Researcher: The target is a DUF2845 domain-containing protein from an unclassified Acinetobacter.

Target sequence: MKYLIFGVILAFCTTAYAANDSRSVRSPDGVIVILGDSRQKVLDAFRRDRPISVNNYFLDDGRVYGRATDYVYQVDNSNYTITVLRERVYRISWERR

Starting minibinder sequence: SIEVKFEPTKDGPKFIILSDDEDLEMEIILRNRKGEERRVKATGAQFNIISKTIKSFEIKYKEDGKEKTEKYKYDPSKPNELEKQ

Modelled complex:
Amino acid sequence: MKYLIFGVILAFCTTAYAANDSRSVRSPDGVIVILGDSRQKVLDAFRRDRPISVNNYFLDDGRVYGRATDYVYQVDNSNYTITVLRERVYRISWERR
Amino acid sequence: SIEVKFEPTKDGPKFIILSDDEDLEMEIILRNRKGEERRVKATGAQFNIISKTIKSFEIKYKEDGKEKTEKYKYDPSKPNELEKQ
């Protein structure tokens, strides 16, 4: 009985459809960007694509911290957010449009 | 002048520091719940901070030749609030 109540409460905490993590993205030019790639690799891979947005910020994730940039690109029917942290690709996430 | 806005995100609270001076130079001192201090230099009309561990921060800048310090505290038990001190 008690376990069922706790299970239901925990299920309500997992409602995010917004973003999916990926280890890579293929640019429209066919260049593959992966975790750990340089900022310059991202810019070169998407040099013919205007980003939807570019957002600079300071990230502090507890274990890692530093200057970060989110580059948001449309790839097919998805928005890809490439997070560059300390000049290296830290996270690639995507969300259907 | 400086305005600070707050927005929750999946990566932690987002603090949006807005300035009406695109060339304003600021030093931001972040203090986390483990007692660590991080110093970040920023310029421009908007500077953002995303942190899961932040306890407080200070913004130091010059305006009209005067040094100013603004202090903010974040309480995770009140996740939609940012307290200016």
């Amino acid at each position: 009985m008690k376990y069922l109540i706790f299970g239901v409460i925990l299920a309500f905490c997992t409602t995010a459809y917004a973003a999916n993590d990926s280890r890579s993205v293929r640019s429209p030019d066919g260049v593959i960007v992966i975790l750990g790639d340089s900022r310059q690799k991202v810019l070169d891979a998407f040099r013919r694509d205007r980003p939807i947005s570019v957002n600079n910020y300071f990230l502090d994730d507890g274990r890692v911290y530093g200057r970060a940039t989110d580059y948001v690109y449309q790839v097919d029917n998805s928005n890809y957010t490439i997070t560059v942290l300390r000049e290296r690709v830290y996270r690639i996430s995507w969300e259907r449009r | 002048s400086i305005e600070v806005k707050f927005e929750p995100t999946k990566d932690g609270p987002k603090f949006i520091i807005l300035s009406d001076d695109e060339d304003l130079e600021m030093e931001i001192i972040l203090r986390n719940r483990k007692g660590e201090e991080r110093r970040v230099k920023a310029t421009g009309a908007q500077f953002n901070i995303i942190s899961k561990t932040i306890k407080s921060f200070e913004i130091k800048y010059k305006e009209d030749g005067k040094e100013k310090t603004e202090k903010y505290k974040y309480d995770p038990s009140k996740p939609n609030e940012l307290e200016k001190q």

Modeller: Every structure and binding outcome here is computed, not measured.

Researcher: Does swapping the binder's lysine 10 to arginine and leucine 30 to glutamine compromise recognition of the target?

Modeller: Yes, predicted recognition is badly compromised. Leu30, on the binder's third strand, lies against target Phe58, whereas polar Gln30 finds no stable partner. The binder docks differently, and loop residue 10 goes from sitting near target Arg91 to hydrogen bonding with the backbone of target Arg97. Losing a greasy contact with the ring is a plausible cause, though the swaps come together. The starting design remains the template.

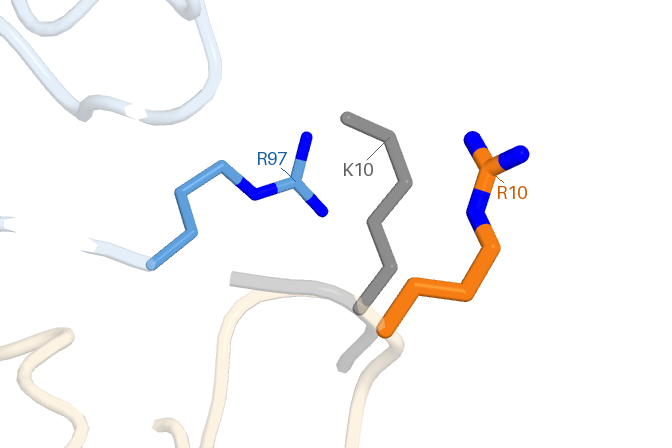
Lysine 10 to arginine near target Arg97, with the old binder overlaid on the new pose, the old side chain gray, the new one orange and target residues blue. Only one of the repeated predictions is pictured each time, with dashes for its possible hydrogen bonds; the discussion ignores those that don't recur across predictions.

Researcher: I need a binder at least as good as the template. Does the phenylalanine 47 to tryptophan variant clear that bar?

Modeller: No, it is predicted to fall short. Phe47, on the fifth strand, rests against target Phe58. The larger tryptophan also reaches target Tyr57 and Arg67. Elsewhere, binder Thr53 gains a hydrogen bond to target Asp60, but binder Arg38 loses its salt bridge there. The extra bulk may disturb the surrounding fit.

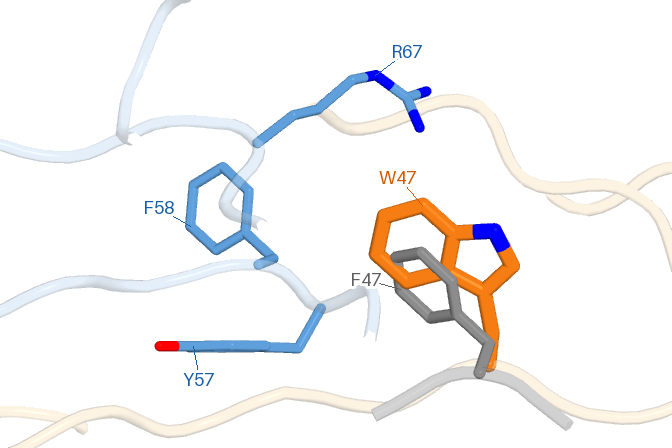
Phenylalanine 47 to tryptophan, with target Tyr57, Phe58 and Arg67.

Researcher: Rate leucine 30 to isoleucine plus isoleucine 50 to leucine as a modification to binding.

Modeller: Harmful, the predictions suggest. Residue 30 still meets target Phe58. Residue 50, on the fifth strand, still touches target Tyr57 and Leu59 and forms backbone hydrogen bonds with Phe58 and Asp60. The pose shifts and binder Phe47 reaches target Tyr57. These contacts don't explain the decline, though altered side-chain branching might.

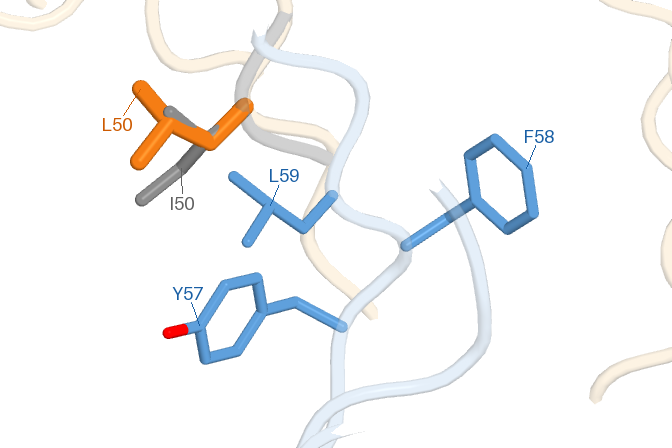
Isoleucine 50 to leucine beside target Tyr57, Phe58 and Leu59, with the old binder overlaid on the new pose.

Researcher: Do arginine 38 to glutamate and lysine 52 to glutamate compromise recognition?

Modeller: Yes, severely: the prediction no longer places the binder reliably. In the template, Arg38 on the fourth strand lies against target Phe58 and Tyr65 and forms a salt bridge with Asp60, while Lys52, in a loop, pairs with target Asp61. Reversing both charges probably turns attraction to this acidic patch into repulsion.

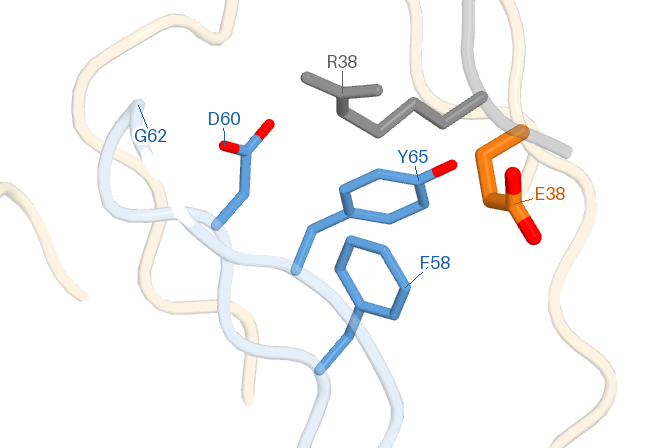
Arginine 38 to glutamate, with target Phe58, Asp60, Gly62 and Tyr65.

Researcher: Can a variant with isoleucine 49 to valine and serine 51 to aspartate hold its own against the template?

Modeller: No, it is predicted to fall far short, with no dependable docking. Both residues are on the fifth strand, where Ile49 only grazes target Phe58 and Ser51 sits against target Asp60. Putting one carboxylate beside another is the likelier problem, although the valine isn't tested separately.

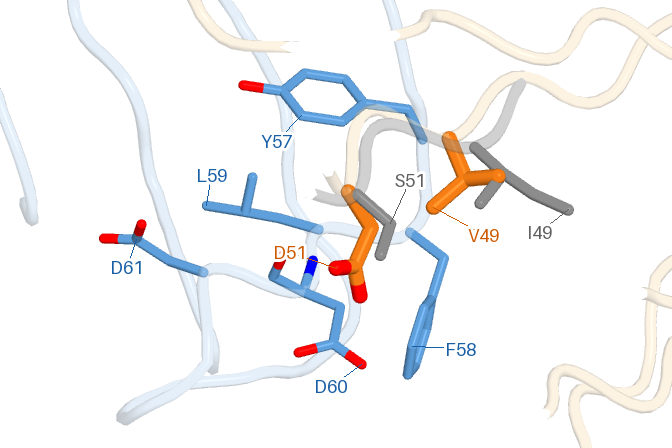
Serine 51 to aspartate and isoleucine 49 to valine, overlaid on the earlier pose beside target Tyr57 through Asp61.

Researcher: How do you rate valine 40 to arginine with lysine 41 to isoleucine?

Modeller: Most likely harmful to predicted binding. On the fourth strand, Arg40 keeps the valine's contact with target Phe58, but Ile41 lacks the backbone hydrogen bond that Lys41 makes to target Arg67. The pose shifts, and binder Phe47 comes off Phe58. A long, charged residue may fit poorly among the nonpolar groups around that ring, but either swap could be responsible.

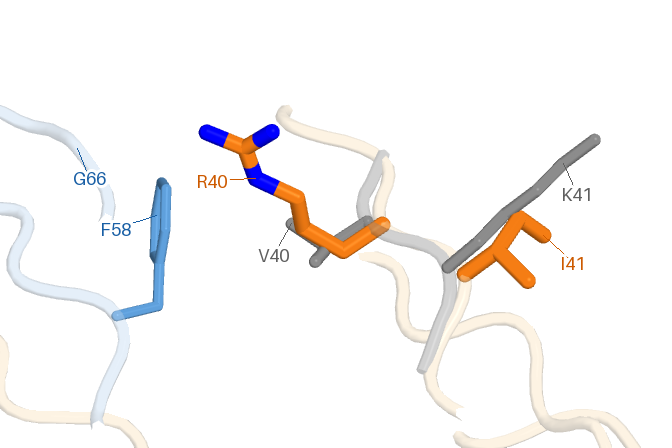
Valine 40 to arginine and lysine 41 to isoleucine near target Phe58 and Gly66, with the old binder overlaid on the new pose.

Researcher: Is recognition compromised by lysine 41 to arginine together with isoleucine 50 to leucine?

Modeller: No, it is essentially unaffected in the model. Arg41 preserves the backbone bond to target Arg67, and Leu50 keeps the isoleucine's side-chain and backbone contacts. Since leucine is tolerated here, the earlier decline may owe more to isoleucine at 30. With no gain, the template stays.

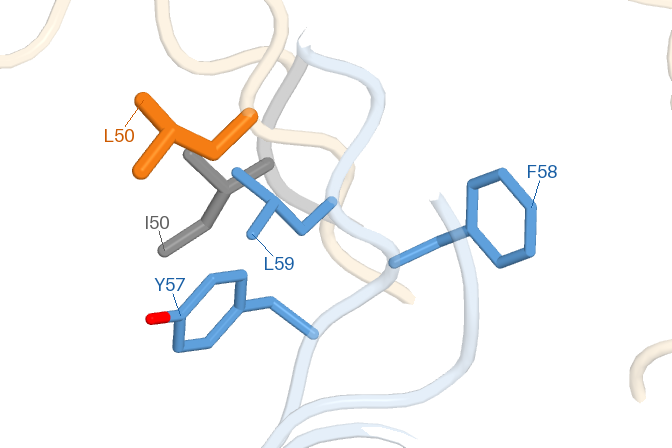
Isoleucine 50 to leucine, with target Tyr57, Phe58 and Leu59.

Researcher: Does valine 40 to glutamate plus serine 51 to histidine at least match the template?

Modeller: No, its predicted binding is weaker. Glu40 still touches target Phe58 and adds a hydrogen bond to Tyr65 and a salt bridge with Arg67. His51 stays against target Asp60, and the pose shifts. The added bonds look attractive, but may not repay the cost of shielding a charge from water or accommodating histidine's bulk.

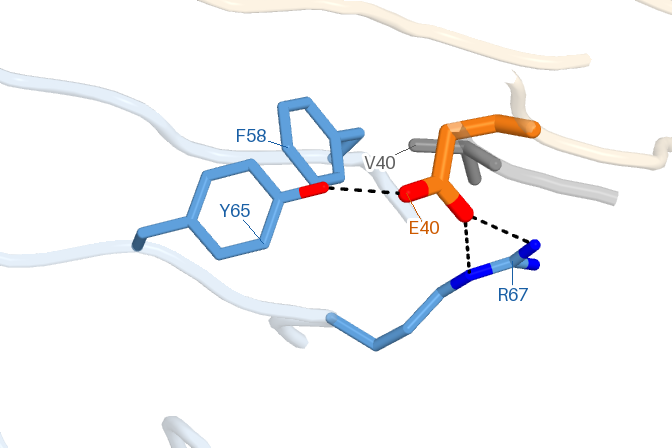
Valine 40 to glutamate, with target Phe58, Tyr65 and Arg67.

Researcher: Rate lysine 10 to arginine combined with lysine 41 to alanine.

Modeller: Beneficial, by the prediction. Lys10 merely sits near the like charge of target Arg91. Arg10 remains close, but now lies against that residue and forms a salt bridge with target Asp21. Ala41 keeps the bond to target Arg67, which uses the binder's backbone, while removing a positive charge nearby. The pose shifts, bringing binder Ile49 onto target Phe58. Either swap may help, and both enter the new template. This also points to Gln30 as the likelier trouble in the first variant.

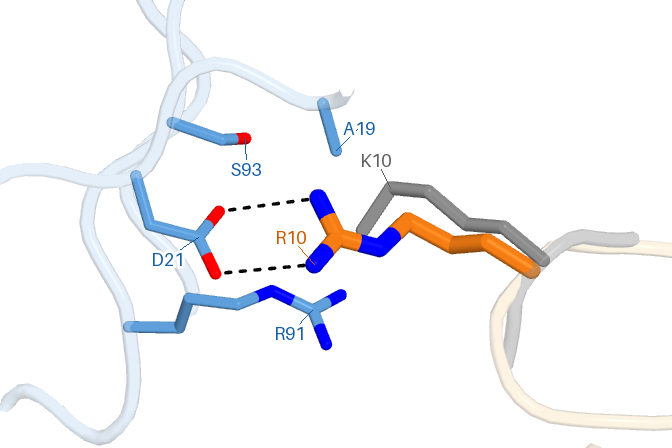
Lysine 10 to arginine near target Ala19, Asp21, Arg91 and Ser93, with the old binder overlaid on the new pose.

Researcher: Does arginine 10 to tyrosine compromise recognition?

Modeller: Yes, the modelled recognition suffers. Neutral tyrosine gives up the salt bridge with target Asp21 and the contact with Arg91, and only brushes target Tyr17. Binder Ile49 leaves target Phe58 as the pose shifts. This loop position seems to suit a flexible, positive side chain better than a ring.

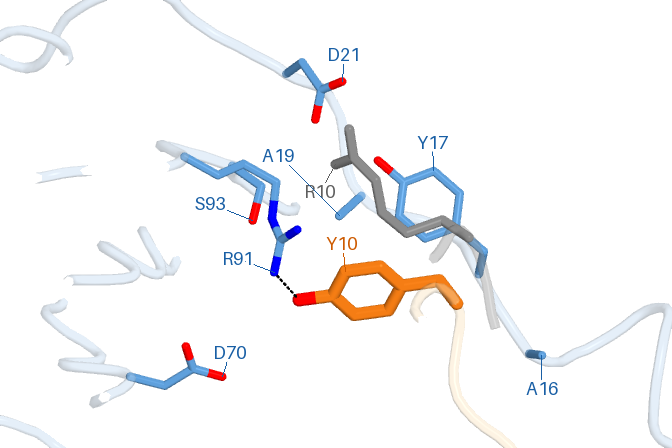
Arginine 10 to tyrosine, with target residues including Tyr17, Asp21 and Arg91.

Researcher: With the template as the bar, does proline 8 to lysine plus arginine 10 to lysine clear it?

Modeller: Yes, it roughly matches it in predicted binding. Pro8, on the first strand, touches target Leu10, and neither new lysine holds a lasting contact. In the shifted pose, binder Ile49 and Lys52 slip off target Phe58 and Asp61, while binder Ser51 gains a hydrogen bond to the backbone of target Asp60. The changes may offset each other, and the Asp21 salt bridge appears dispensable. Neither swap is kept.

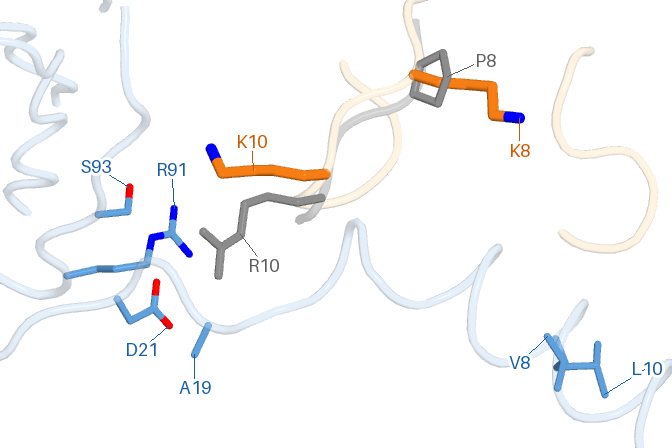
Arginine 10 to lysine and proline 8 to lysine, with target residues including Leu10, Asp21 and Arg91.

Researcher: What is your rating for arginine 38 to tyrosine with isoleucine 50 to valine?

Modeller: Neutral, most likely, in the model. In the current template Arg38 contacts only target Tyr65, and tyrosine does the same. Val50 retains the contacts with target Tyr57 and Leu59 and the backbone pairing, so aliphatic residues of different sizes seem to serve there. The pose shifts and binder Ser51 bonds to target Asp60, but the template is unchanged.

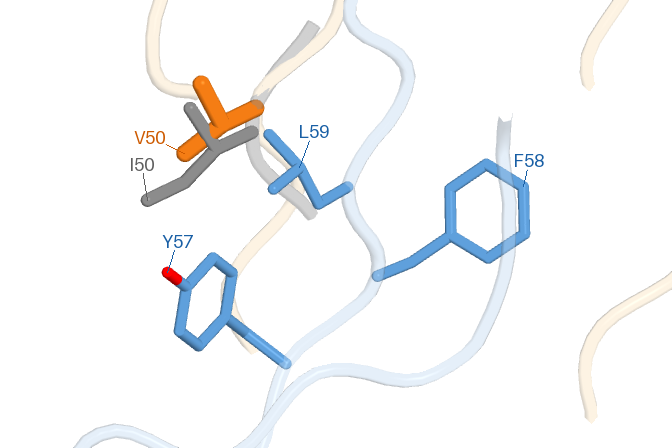
Isoleucine 50 to valine, with target Tyr57, Phe58 and Leu59.

Researcher: Does arginine 38 to isoleucine, on its own, compromise recognition?

Modeller: No, predicted recognition improves. Ile38 keeps the contact with target Tyr65 and adds target Phe58. A compact, branched hydrocarbon suits a strand and plausibly fits well against both rings. The pose shifts and binder Ser51 hydrogen bonds to target Asp60, but that also happens in the previous variant without benefit, so the nonpolar fit is the better explanation. Ile38 joins the template.

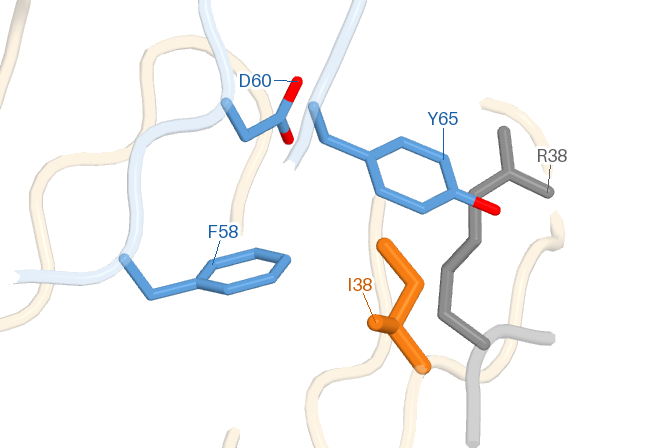
Arginine 38 to isoleucine, with target Phe58, Asp60 and Tyr65.

Researcher: Is a variant with valine 4 to threonine and asparagine 80 to glutamine at least as good as the template?

Modeller: Yes, it is expected to bind about equally. Residue 4, on the first strand, has no persistent target contact in either form. Asn80, in a loop, skims target Ile9 and Leu10, and glutamine loses even that. Binder Arg10 picks up target Tyr17. These mild, peripheral swaps seem to matter little and aren't carried forward.

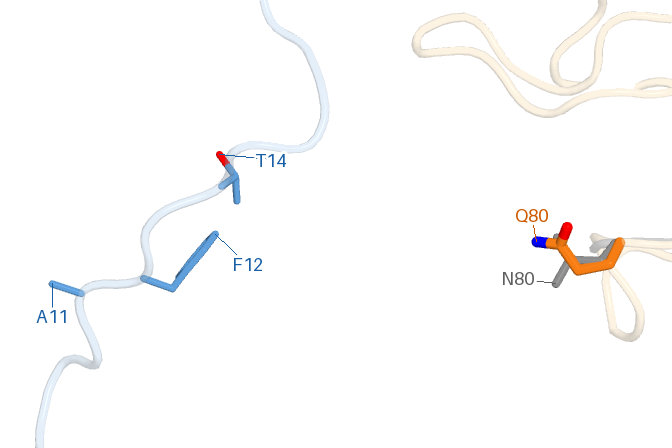
Asparagine 80 to glutamine, with target Ala11, Phe12 and Thr14.

Researcher: Rate threonine 53 to histidine plus glutamate 81 to phenylalanine.

Modeller: Most likely beneficial to computed binding. Both are loop positions. Thr53 hydrogen bonds to target Asp60, whereas His53 just grazes target Gly62. Binder Asn32 now bonds to Asp60 instead, although binder Glu36 also comes near that like charge. Residue 81 has no stable target contact before or after. The contacts don't clearly explain the gain or single out a swap, and both go into the template.

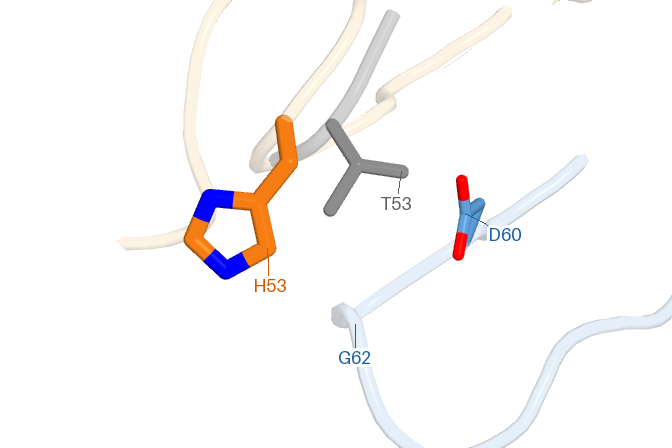
Threonine 53 to histidine, with target Asp60 and Gly62.

Researcher: Do asparagine 32 to leucine and lysine 52 to tyrosine compromise recognition?

Modeller: Yes, the predicted loss is large. Leucine at 32, on the third strand, cannot replace asparagine's hydrogen bond to target Asp60. Tyr52 keeps the backbone bond to Asp60 and the contact with target Asp61, but removes a positive charge. Binder Lys34 also loses its bond to the backbone of target Gly62. Binder Asp11 gains contact with target Leu59, and Phe47 with target Asn56 and Tyr57, evidently without compensating. The acidic loop probably needs polar partners.

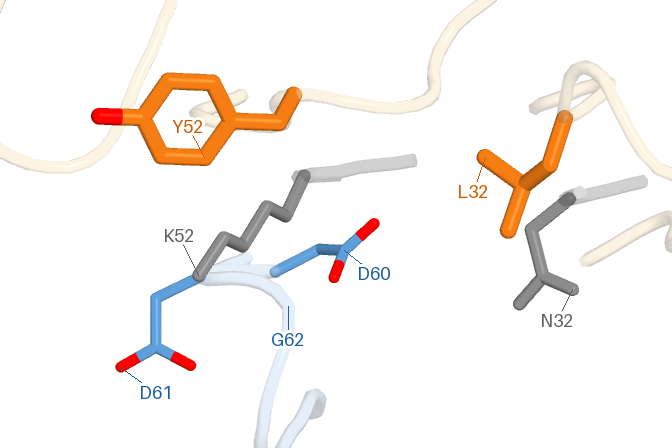
Lysine 52 to tyrosine and asparagine 32 to leucine, with target Asp60, Asp61 and Gly62.

Researcher: Does phenylalanine 47 to lysine with serine 51 to glutamine reach the template's level?

Modeller: No, it falls far below in the prediction, which finds no trustworthy binding arrangement. Lysine removes an aromatic partner of target Phe58 and may bring positive charge near target Arg67. Glutamine may be too long to reproduce serine's hydrogen bond to target Asp60. Either could contribute.

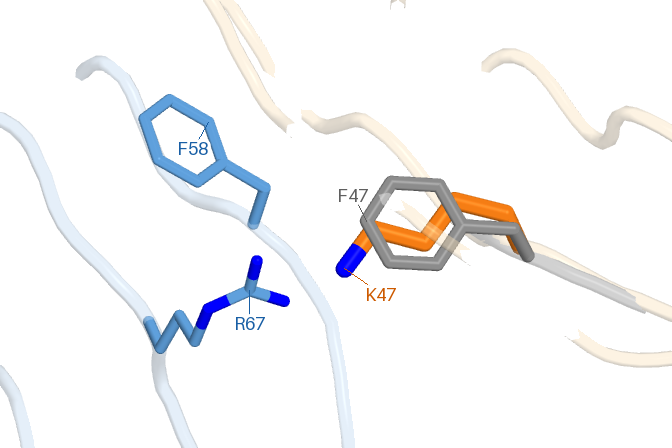
Phenylalanine 47 to lysine, overlaid on the earlier pose with target Phe58 and Arg67.

Researcher: Which design is best overall?

Modeller: The current template, carrying lysine 10 to arginine, arginine 38 to isoleucine, lysine 41 to alanine, threonine 53 to histidine and glutamate 81 to phenylalanine. It is predicted to bind far better than the starting design, with a confidently modelled interface.

Final sequence: SIEVKFEPTRDGPKFIILSDDEDLEMEIILRNRKGEEIRVAATGAQFNIISKHIKSFEIKYKEDGKEKTEKYKYDPSKPNFLEKQ

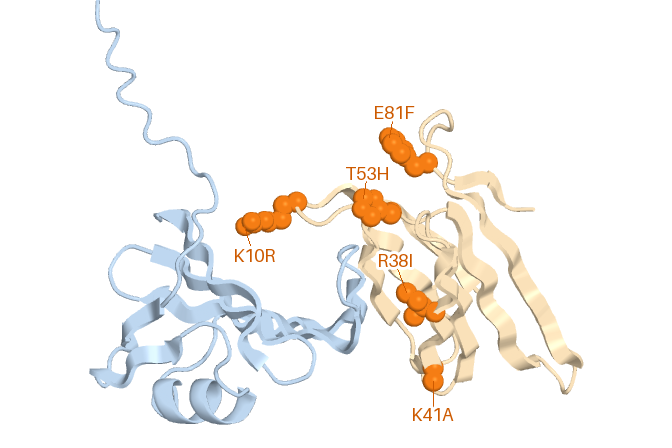
The final complex, with the target pale blue, the binder pale orange and side chains that differ from the start shown as orange spheres.

Researcher: What does this target want from a binder?

Modeller: The predictions favor backbone pairing of binder residues 48, 50 and 52 with target Phe58 and Asp60, and a nonpolar cluster around Phe58, made of binder Leu30, Ile38, Val40 and Phe47. Position 50 accepts isoleucine, leucine or valine against target Tyr57 and Leu59. Position 41 bonds to target Arg67 through its backbone, so alanine suffices.

At the target's acidic loop, they favor small hydrogen-bonding partners, binder Asn32 and Ser51, with lysines at 34 and 52. Near target Asp21 and Arg91, they favor arginine or lysine at binder position 10, beside Asp11, which forms a salt bridge with Arg91.

They disfavor polar or charged swaps in the nonpolar cluster, tryptophan at 47, tyrosine at 10, and new acidic or greasy side chains in place of the polar partners of target Asp60 and Asp61. Much of this comes from paired swaps, so it is firmer for regions than for single residues.